# A nanobody against the peptide chaperone PqqD

The target, the pyrroloquinoline quinone biosynthesis peptide chaperone PqqD from Paracoccus: MTVQNRVAPAEPGDPGFVAPDPDPPLTDDTVPYLPRGVRLAHDRVRDMRVLLAPERAIQLVAIGDAILSALDGRTLGRIVADLAAAYGAPRDQIDADVRAFLQGLIDRRMVFVRLP

The starting nanobody: QVQLQESGGGLVQAGGSLTLSCAVSGLTRPIGVMGWFRQAPGKEREFVAAIVSIDGSTYYTDSVKGRFTISRDNAKNTVFLQMNSLKPEDTAVYYCAAETNLFAILPFDEAQYDYWGQGTQVTVSS

A model of the two together, with the target as the first chain:
Amino acid sequence: MTVQNRVAPAEPGDPGFVAPDPDPPLTDDTVPYLPRGVRLAHDRVRDMRVLLAPERAIQLVAIGDAILSALDGRTLGRIVADLAAAYGAPRDQIDADVRAFLQGLIDRRMVFVRLP
Amino acid sequence: QVQLQESGGGLVQAGGSLTLSCAVSGLTRPIGVMGWFRQAPGKEREFVAAIVSIDGSTYYTDSVKGRFTISRDNAKNTVFLQMNSLKPEDTAVYYCAAETNLFAILPFDEAQYDYWGQGTQVTVSS
């Protein structure tokens, strides 16, 4: 009898693979993250940060880089609190605006959402 | 109702200067980003410059860097575009645009902006 509590998830195409449920709604307790194939990089030609995806790149202004760099396993609620502290802006406005920004990227499949 | 009103356009000789301004009224939230776009005859509208409220950072399309300066008067919700060393290729209708999200991180993309002015003509003669 084998304890199986650390078995790696099945890959797409494996027998028995079940597609994950659609992303949960973006809430304080969920974790936004960059999916496979999407990463932050530096554009040396323009000396700017970029969000790279398989068929596109989005040049990032400084605040966009800050938000996406905070996608490191933290919950949305923690990200909002940290950004509000960093920028000294009203928390409820930060919360609404960060959600709108991330939702735009979620709609483009460049940010995903998971439960902790 | 939100209104954006550009002014300062006109006819200017190559090498000259103009200052465009854009006054914003009717907003219920502070502005997150303000931008200038332009459309030359027969061309797509293109990004010119933007200023981001939360950190004051400014961004310019390559063809205007060093010649144009975007600035704002936060007390009056007014943005300015100082255009120096104007060239005939700068001839276009210039549009002011605004977005209220503090984290509108795609200031280069016209789809990011919810509010637009009617445009002001800038004509640079040789």
């Amino acid at each position: 009898m084998t304890v199986q509590n650390r078995v790696a998830p099945a890959e797409p195409g494996d027998p028995g693979f079940v597609a994950p449920d659609p992303d949960p709604p973006l809430t304080d307790d969920t974790v936004p993250y960059l999916p496979r194939g999407v990463r932050l990089a530096h554009d040396r030609v323009r000396d700017m940060r970029v969000l790279l995806a398989p068929e596109r790149a989005i040049q990032l202004v400084a605040i966009g880089d800050a938000i996406l760099s905070a996608l490191d396993g933290r919950t949305l609620g923690r990200i909002v609190a940290d950004l509000a502290a960093a920028y000294g802006a009203p928390r409820d406005q930060i919360d609404a605006d960060v959600r709108a920004f991330l939702q735009g990227l979620i709609d483009r499949r460049m940010v995903f959402v998971r439960l902790p | 109702q939100v209104q954006l009103q550009e002014s300062g356009g006109g006819l200017v000789q190559a090498g000259g200067s103009l200052t465009l301004s854009c006054a914003v009224s009717g907003l219920t939230r502070p502005i997150g980003v303000m931008g200038w776009f332009r459309q030359a005859p027969g061309k797509e509208r293109e990004f010119v410059a933007a200023i981001v409220s939360i950190d004051g950072s400014t961004y310019y399309t390559d063809s205007v860097k060093g010649r144009f300066t975007i600035s704002r008067d936060n007390a009056k919700n007014t943005v300015f575009l100082q255009m120096n060393s104007l060239k005939p290729e700068d001839t276009a209708v210039y549009y002011c645009a605004a977005e209220t999200n503090l984290f509108a991180i795609l200031p280069f993309d016209e789809a990011q902006y919810d509010y637009w002015g009617q445009g002001t003509q800038v004509t640079v003669s040789s």

The site combined a hydrophobic helical surface (target I63, I67, Y87, I94, V98 and F101), the polar Q93 and acidic D97 beside it, and a strand and loop running from I58 to V61. The binder's CDR3 supplied most of the contacts, CDR2 met the region around target V61 and I63, and R29 of CDR1 formed a salt bridge with target D97. Residues are numbered sequentially along each chain, not by an antibody scheme.

All structures and binding outcomes here were computed, not measured. Each variant was made from the incumbent, the best design up to that point, and compared with it.

## CDR2 and CDR3 across the hydrophobic surface

The Y59W/F103L variant's predicted affinity sank far below the incumbent's. Binder Y59 had lain against target M48 and V61 and hydrogen-bonded to the backbone of A62, while binder F103 had nestled among target I63, I67, I94, D97 and V98. The variant could not be placed reliably on the target, and this comparison could not apportion blame between the mutations.

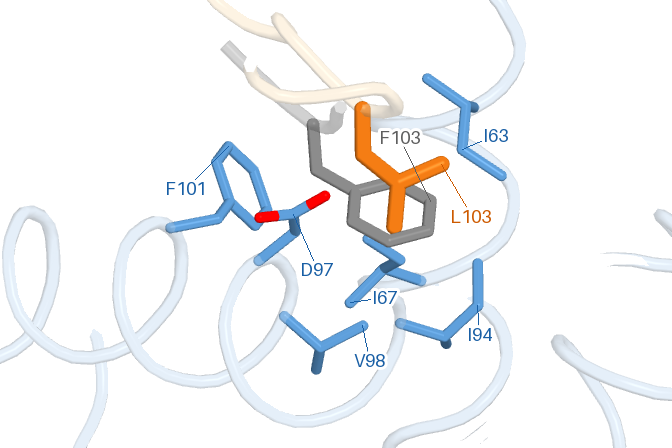
F103L is shown with target I63, I67, I94, D97, V98 and F101, the old side chain in gray, the new in orange and target residues in blue. These views use one predicted model apiece and draw its polar contacts as dashes; only those that persist from model to model count as bonds in the text.

The L102P variant, set against the incumbent, was predicted to be a much weaker binder. Binder L102 had touched target Q93 and D97 and made a backbone hydrogen bond to D97. Proline lacks an amide hydrogen and restricts the backbone, and either property may explain why no dependable complex emerged.

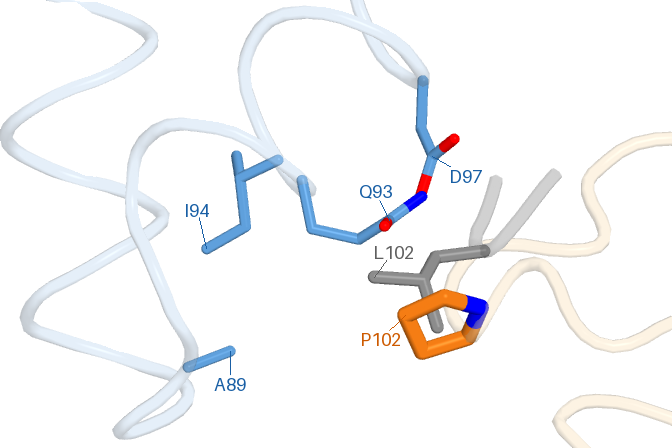
L102P is shown with target A89, Q93, I94 and D97.

The computed outcome of L106P for engagement of the target was a large loss. Binder L106 had rested on I58 in the target's strand, and the variant found no well-defined placement. Proline probably offered too little reach toward the strand, or distorted CDR3 by adding a rigid residue next to binder P107.

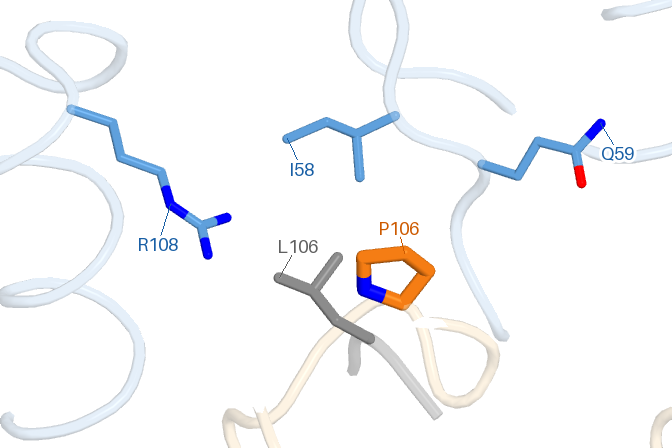
L106P, laid onto the earlier design's pose, is shown with target I58, Q59 and R108.

With Y59W alone, the binder's affinity was expected to fall steeply. Tryptophan is larger than tyrosine and lacks its hydroxyl, so it plausibly disturbed both the fit against target M48 and V61 and the hydrogen bond to A62. The binding mode again became uncertain. Since this mutation was damaging by itself, the earlier pair gave no verdict on F103L.

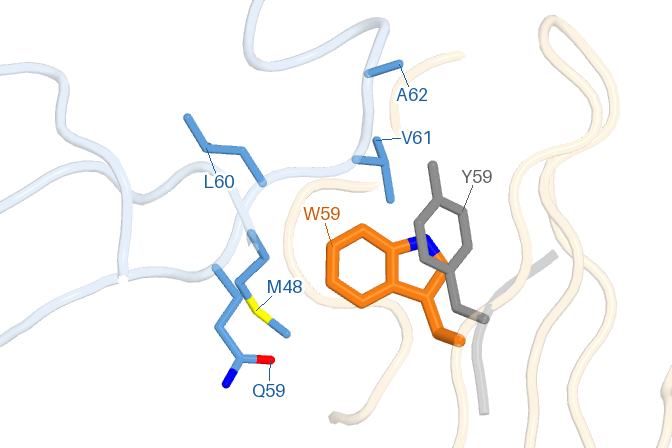
Y59W is shown with target M48, Q59, L60, V61 and A62.

The I54W variant's modelled affinity dropped well below the incumbent's. Binder I54 had fitted against target I63 and Y87, whereas the tryptophan variant had no convincing docked structure. The space was hydrophobic but apparently unsuited to a broad, rigid ring.

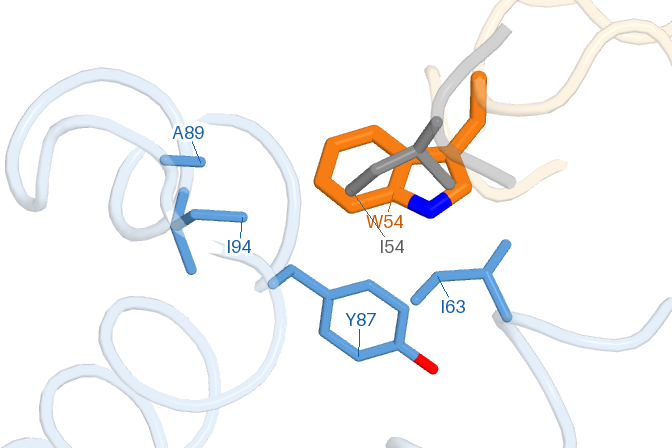
I54W is shown with target I63, Y87, A89 and I94.

## The target's strand at I58 and helix at D97

Set against the incumbent, the L106F variant was a stronger predicted binder. Leucine had contacted only target I58; phenylalanine kept that contact and also reached target F101. The larger nonpolar face seemed to span the gap between strand and helix. L106F was carried forward.

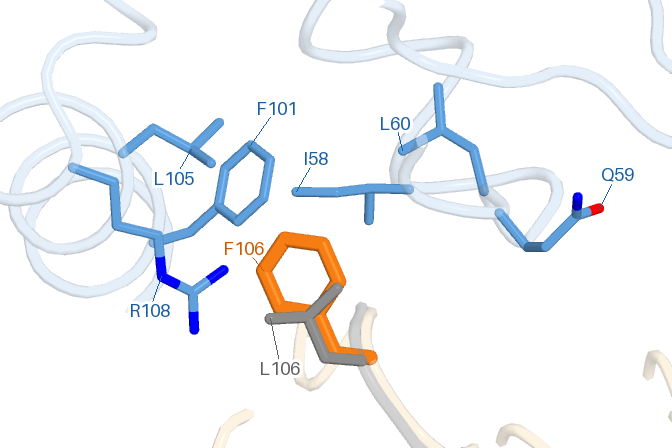
L106F is shown with target I58, Q59, L60, F101, L105 and R108.

The predicted result of N101Y was a severe loss of engagement. Binder N101 had sat against target D97, and in the starting design had also hydrogen-bonded to its backbone. With tyrosine, no trustworthy arrangement was obtained, perhaps because the ring could not fit where a compact amide had approached the helix.

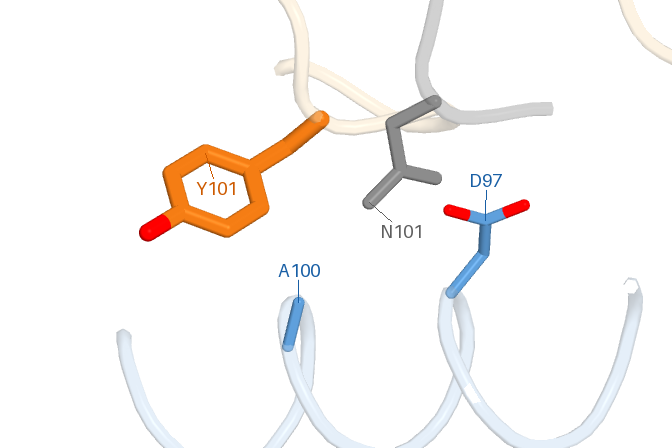
N101Y is shown with target D97 and A100.

If the binder carried N101D, its affinity was expected to fall. Aspartate preserved the size of asparagine but put a negative charge close to target D97. Binder F103 gained a backbone hydrogen bond to D97, which apparently did not offset the likely repulsion.

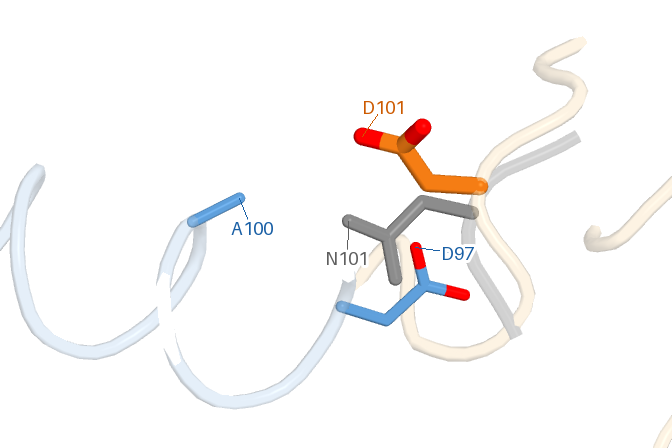
N101D is shown with target D97 and A100.

The F103T variant's computed affinity lay far beneath the incumbent's. The binder's phenylalanine had occupied the pocket lined by target I63, I67, I94 and V98, alongside D97. Small, polar threonine would probably leave much of that space empty, consistent with the absence of a credible complex.

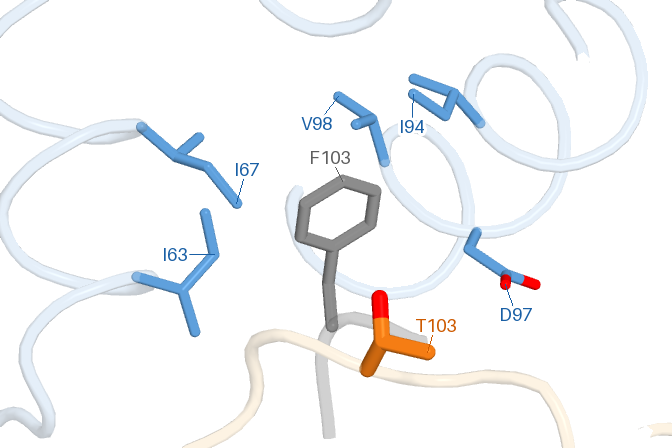
F103T, laid onto the earlier design's pose, is shown with target I63, I67, I94, D97 and V98.

## The margins of the helical pocket

Compared with the incumbent, the I54Y variant was modelled as a far weaker binder. Its position on the target was unresolved, so no counterpart could be identified for isoleucine's contacts with target I63 and Y87. Together with the tryptophan variant, this suggested that binder position 54 had little room for an aromatic ring.

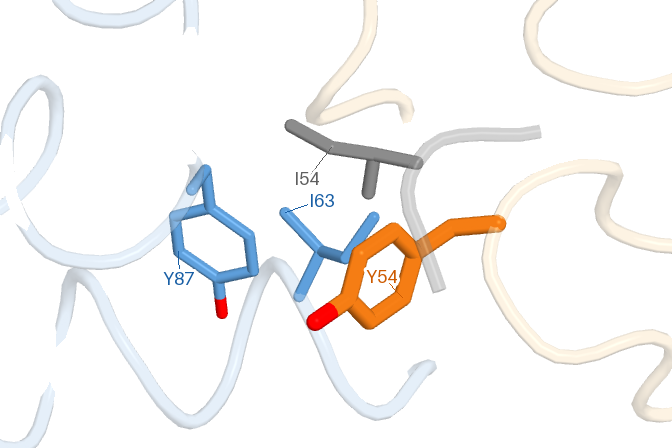
I54Y is shown with target I63 and Y87.

For N101S, the computed outcome was a loss. Asparagine had pressed against target D97, but serine only grazed Q93 and D97. Binder I105 also lost contact with target G64, and binder F108 with target Q59. Larger, charged and smaller replacements had now all fared worse, implying that both the size and the neutrality of asparagine mattered.

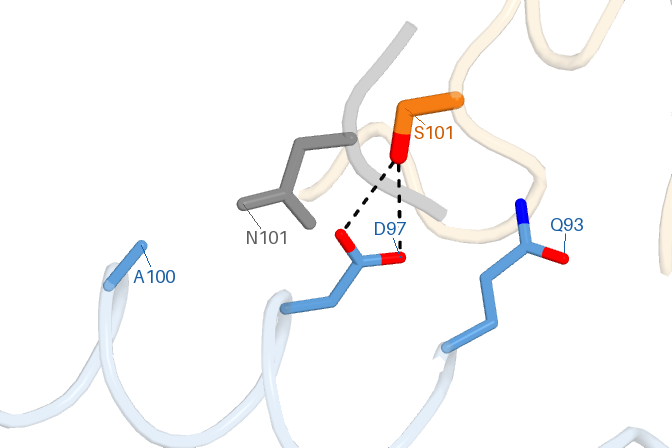
N101S is shown with target Q93, D97 and A100.

Given L102F/I105F, the binder was predicted to lose affinity. At binder position 102, phenylalanine lost the backbone hydrogen bond to target D97 and merely brushed Q93 and D97. At 105, the new ring kept target I63 and F101 but traded V61 and G64 for I67 and D97. Meanwhile binder N101 drew away from D97, and binder F103 from I67 and V98. The added bulk may have unseated F103, although neither mutation could be singled out.

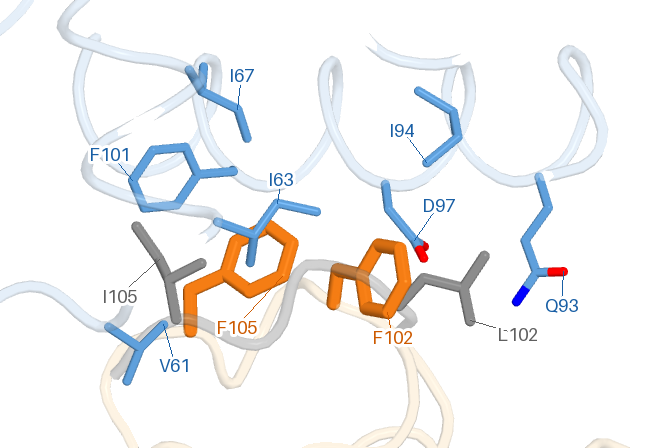
I105F and L102F are shown with target V61, I63, I67, Q93, I94, D97 and F101.

## The flanking loops at V61 and A89

The P107L variant's predicted affinity stayed about level with the incumbent's. Leucine covered target V61 as proline had, suggesting that either nonpolar side chain would serve. Binder F103 gained target F101, while binder Y59, F106 and F108 lost target M48, F101 and Q59, respectively. The incumbent, with its proline, was retained.

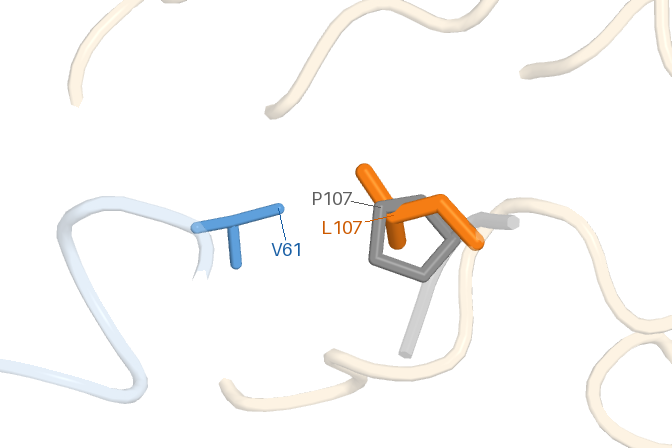
P107L is shown with target V61.

The P30I variant, set against the incumbent, was a much stronger binder by prediction. In CDR1, proline had only skimmed target Q93. Isoleucine leaned on target A89 and made a backbone hydrogen bond to Q93, plausibly using the amide hydrogen that proline lacks. CDR3 also appeared to settle deeper: binder L102 reached target I94, and binder F103 reached target L83 and F101. Binder Y59 and F106 did lose target M48 and F101, respectively. P30I joined L106F in the incumbent.

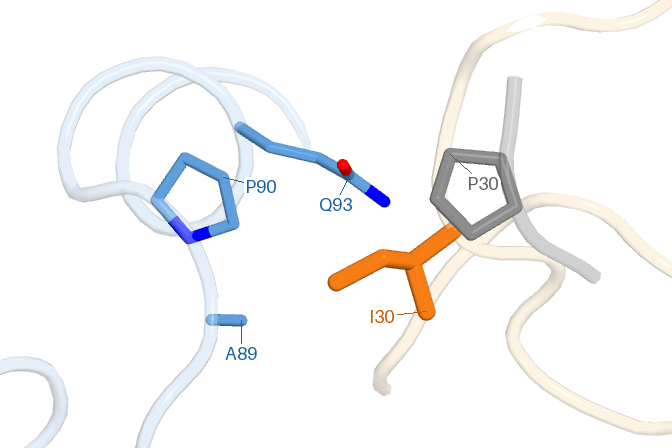
P30I is shown with target A89, P90 and Q93.

## The surface around I63 and Q93

The modelled outcome of I54L was an improvement. Leucine kept the contacts with target I63 and Y87, and the neighboring binder residues V52 and D55 now touched I63 too. Moving the side chain's branch away from the backbone may have let CDR2 sit closer, without the bulk of an aromatic ring. I54L was kept.

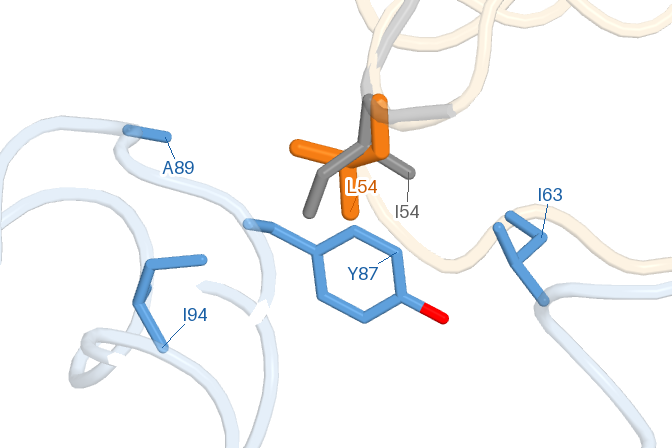
I54L is shown with target I63, Y87, A89 and I94.

With R29G/I105L, the binder's affinity was expected to rise. Binder R29 had contacted target Q93 and formed the salt bridge with D97, whereas glycine scarcely reached Q93. Binder I105 had touched target L60, G64 and F101; leucine retained only F101. Binder I30 also lost target A89, and binder D55 lost target I63. These losses did not explain the gain, and neither mutation could be credited alone, but the salt bridge was dispensable in this combination. Both mutations were carried forward.

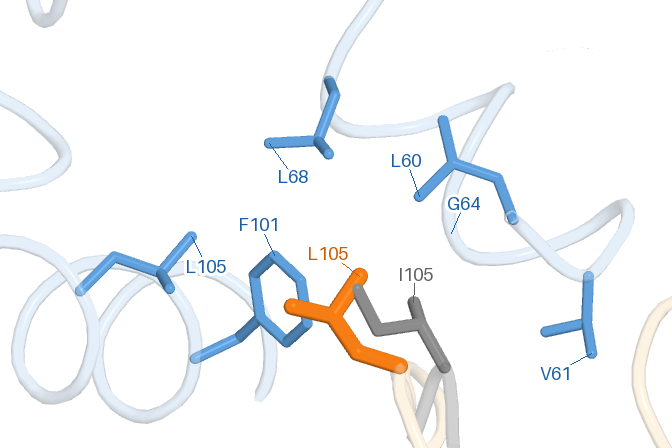
I105L is shown with target L60, V61, G64, L68, F101 and L105.

The L54I variant's computed affinity slipped below the incumbent's. Restoring isoleucine preserved the contacts with target I63 and Y87 and added A89, which binder I30 also regained. The extra contacts did not account for the decline, but leucine had now been preferred in two backgrounds, pointing to side-chain shape as the likely cause.

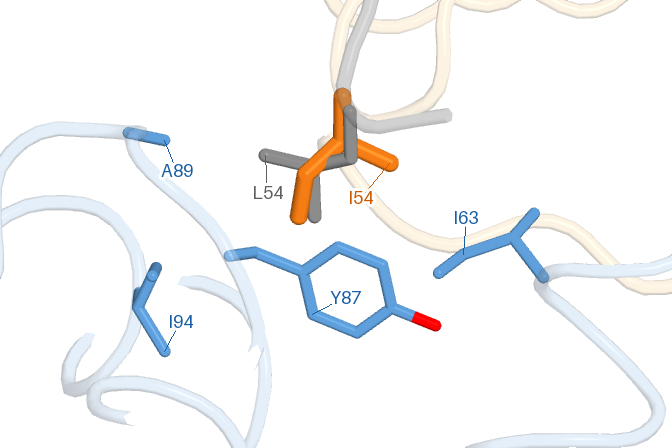
L54I is shown with target I63, Y87, A89 and I94.

Against the incumbent, the L102I variant was predicted to be a far weaker binder. Isoleucine, like leucine, met target Q93, I94 and D97 and made the backbone hydrogen bond to D97, so the contacts offered no explanation. Branching next to the backbone may have strained CDR3 at a position that had also responded badly to proline.

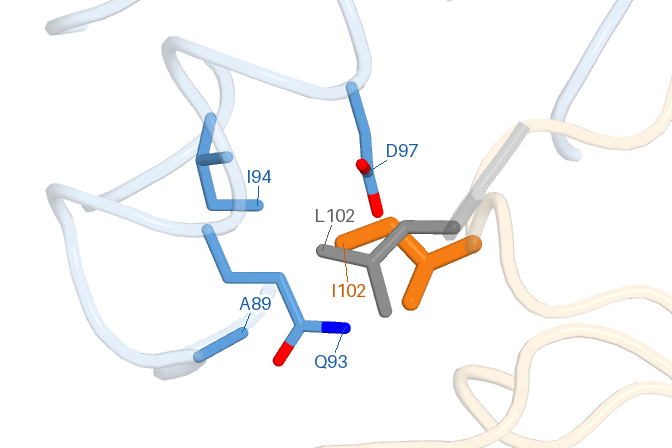
L102I is shown with target A89, Q93, I94 and D97.

## The assembled interface

The best design carried R29G/P30I/I54L/I105L/L106F. It was predicted to bind far better than the starting nanobody, and its interface was modelled with confidence.

Its sequence: QVQLQESGGGLVQAGGSLTLSCAVSGLTGIIGVMGWFRQAPGKEREFVAAIVSLDGSTYYTDSVKGRFTISRDNAKNTVFLQMNSLKPEDTAVYYCAAETNLFALFPFDEAQYDYWGQGTQVTVSS

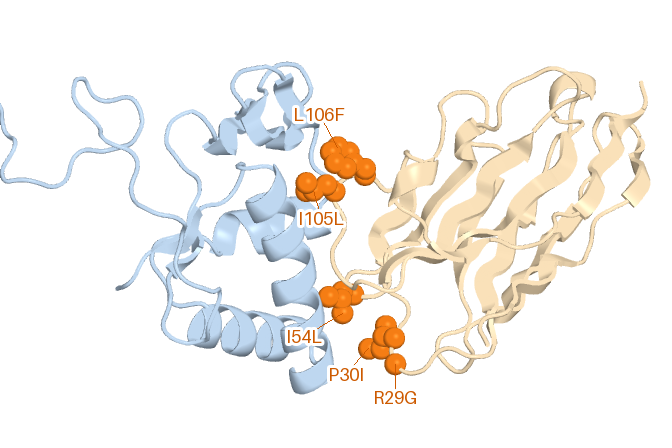
The whole final complex is shown with the target in pale blue, the binder in pale orange and the side chains that differ from the start as orange spheres.

The predictions favored an interface centered on binder F103, whose large nonpolar ring lay among target I63, I67, L83, I94, V98 and F101. Beside it, they favored a compact, neutral asparagine at binder position 101 and leucine at 102, both hydrogen-bonded to target D97, the first to its backbone and the second through its own. In CDR1, isoleucine at 30 was strongly preferred to proline and provided a backbone hydrogen bond to target Q93.

In CDR2, the predictions favored leucine at binder position 54 against target I63 and Y87, supported by binder V52, and tyrosine at 59 against target V61 and the A62 backbone. Farther along CDR3, phenylalanine at 106 suited target I58, while proline or leucine at 107 covered target V61 alongside binder F108. Glycine at 29 and leucine at 105 were supported only as a pair.

The predictions disfavored aromatic bulk at binder positions 54 and 101, tryptophan at 59, and phenylalanines at 102 and 105 together. They also disfavored a negative charge or a shortened side chain at 101, a small polar residue at 103, proline at 102 or 106, and isoleucine at 102. Close-fitting shape appeared to matter more on this target than added bulk or extra contacts.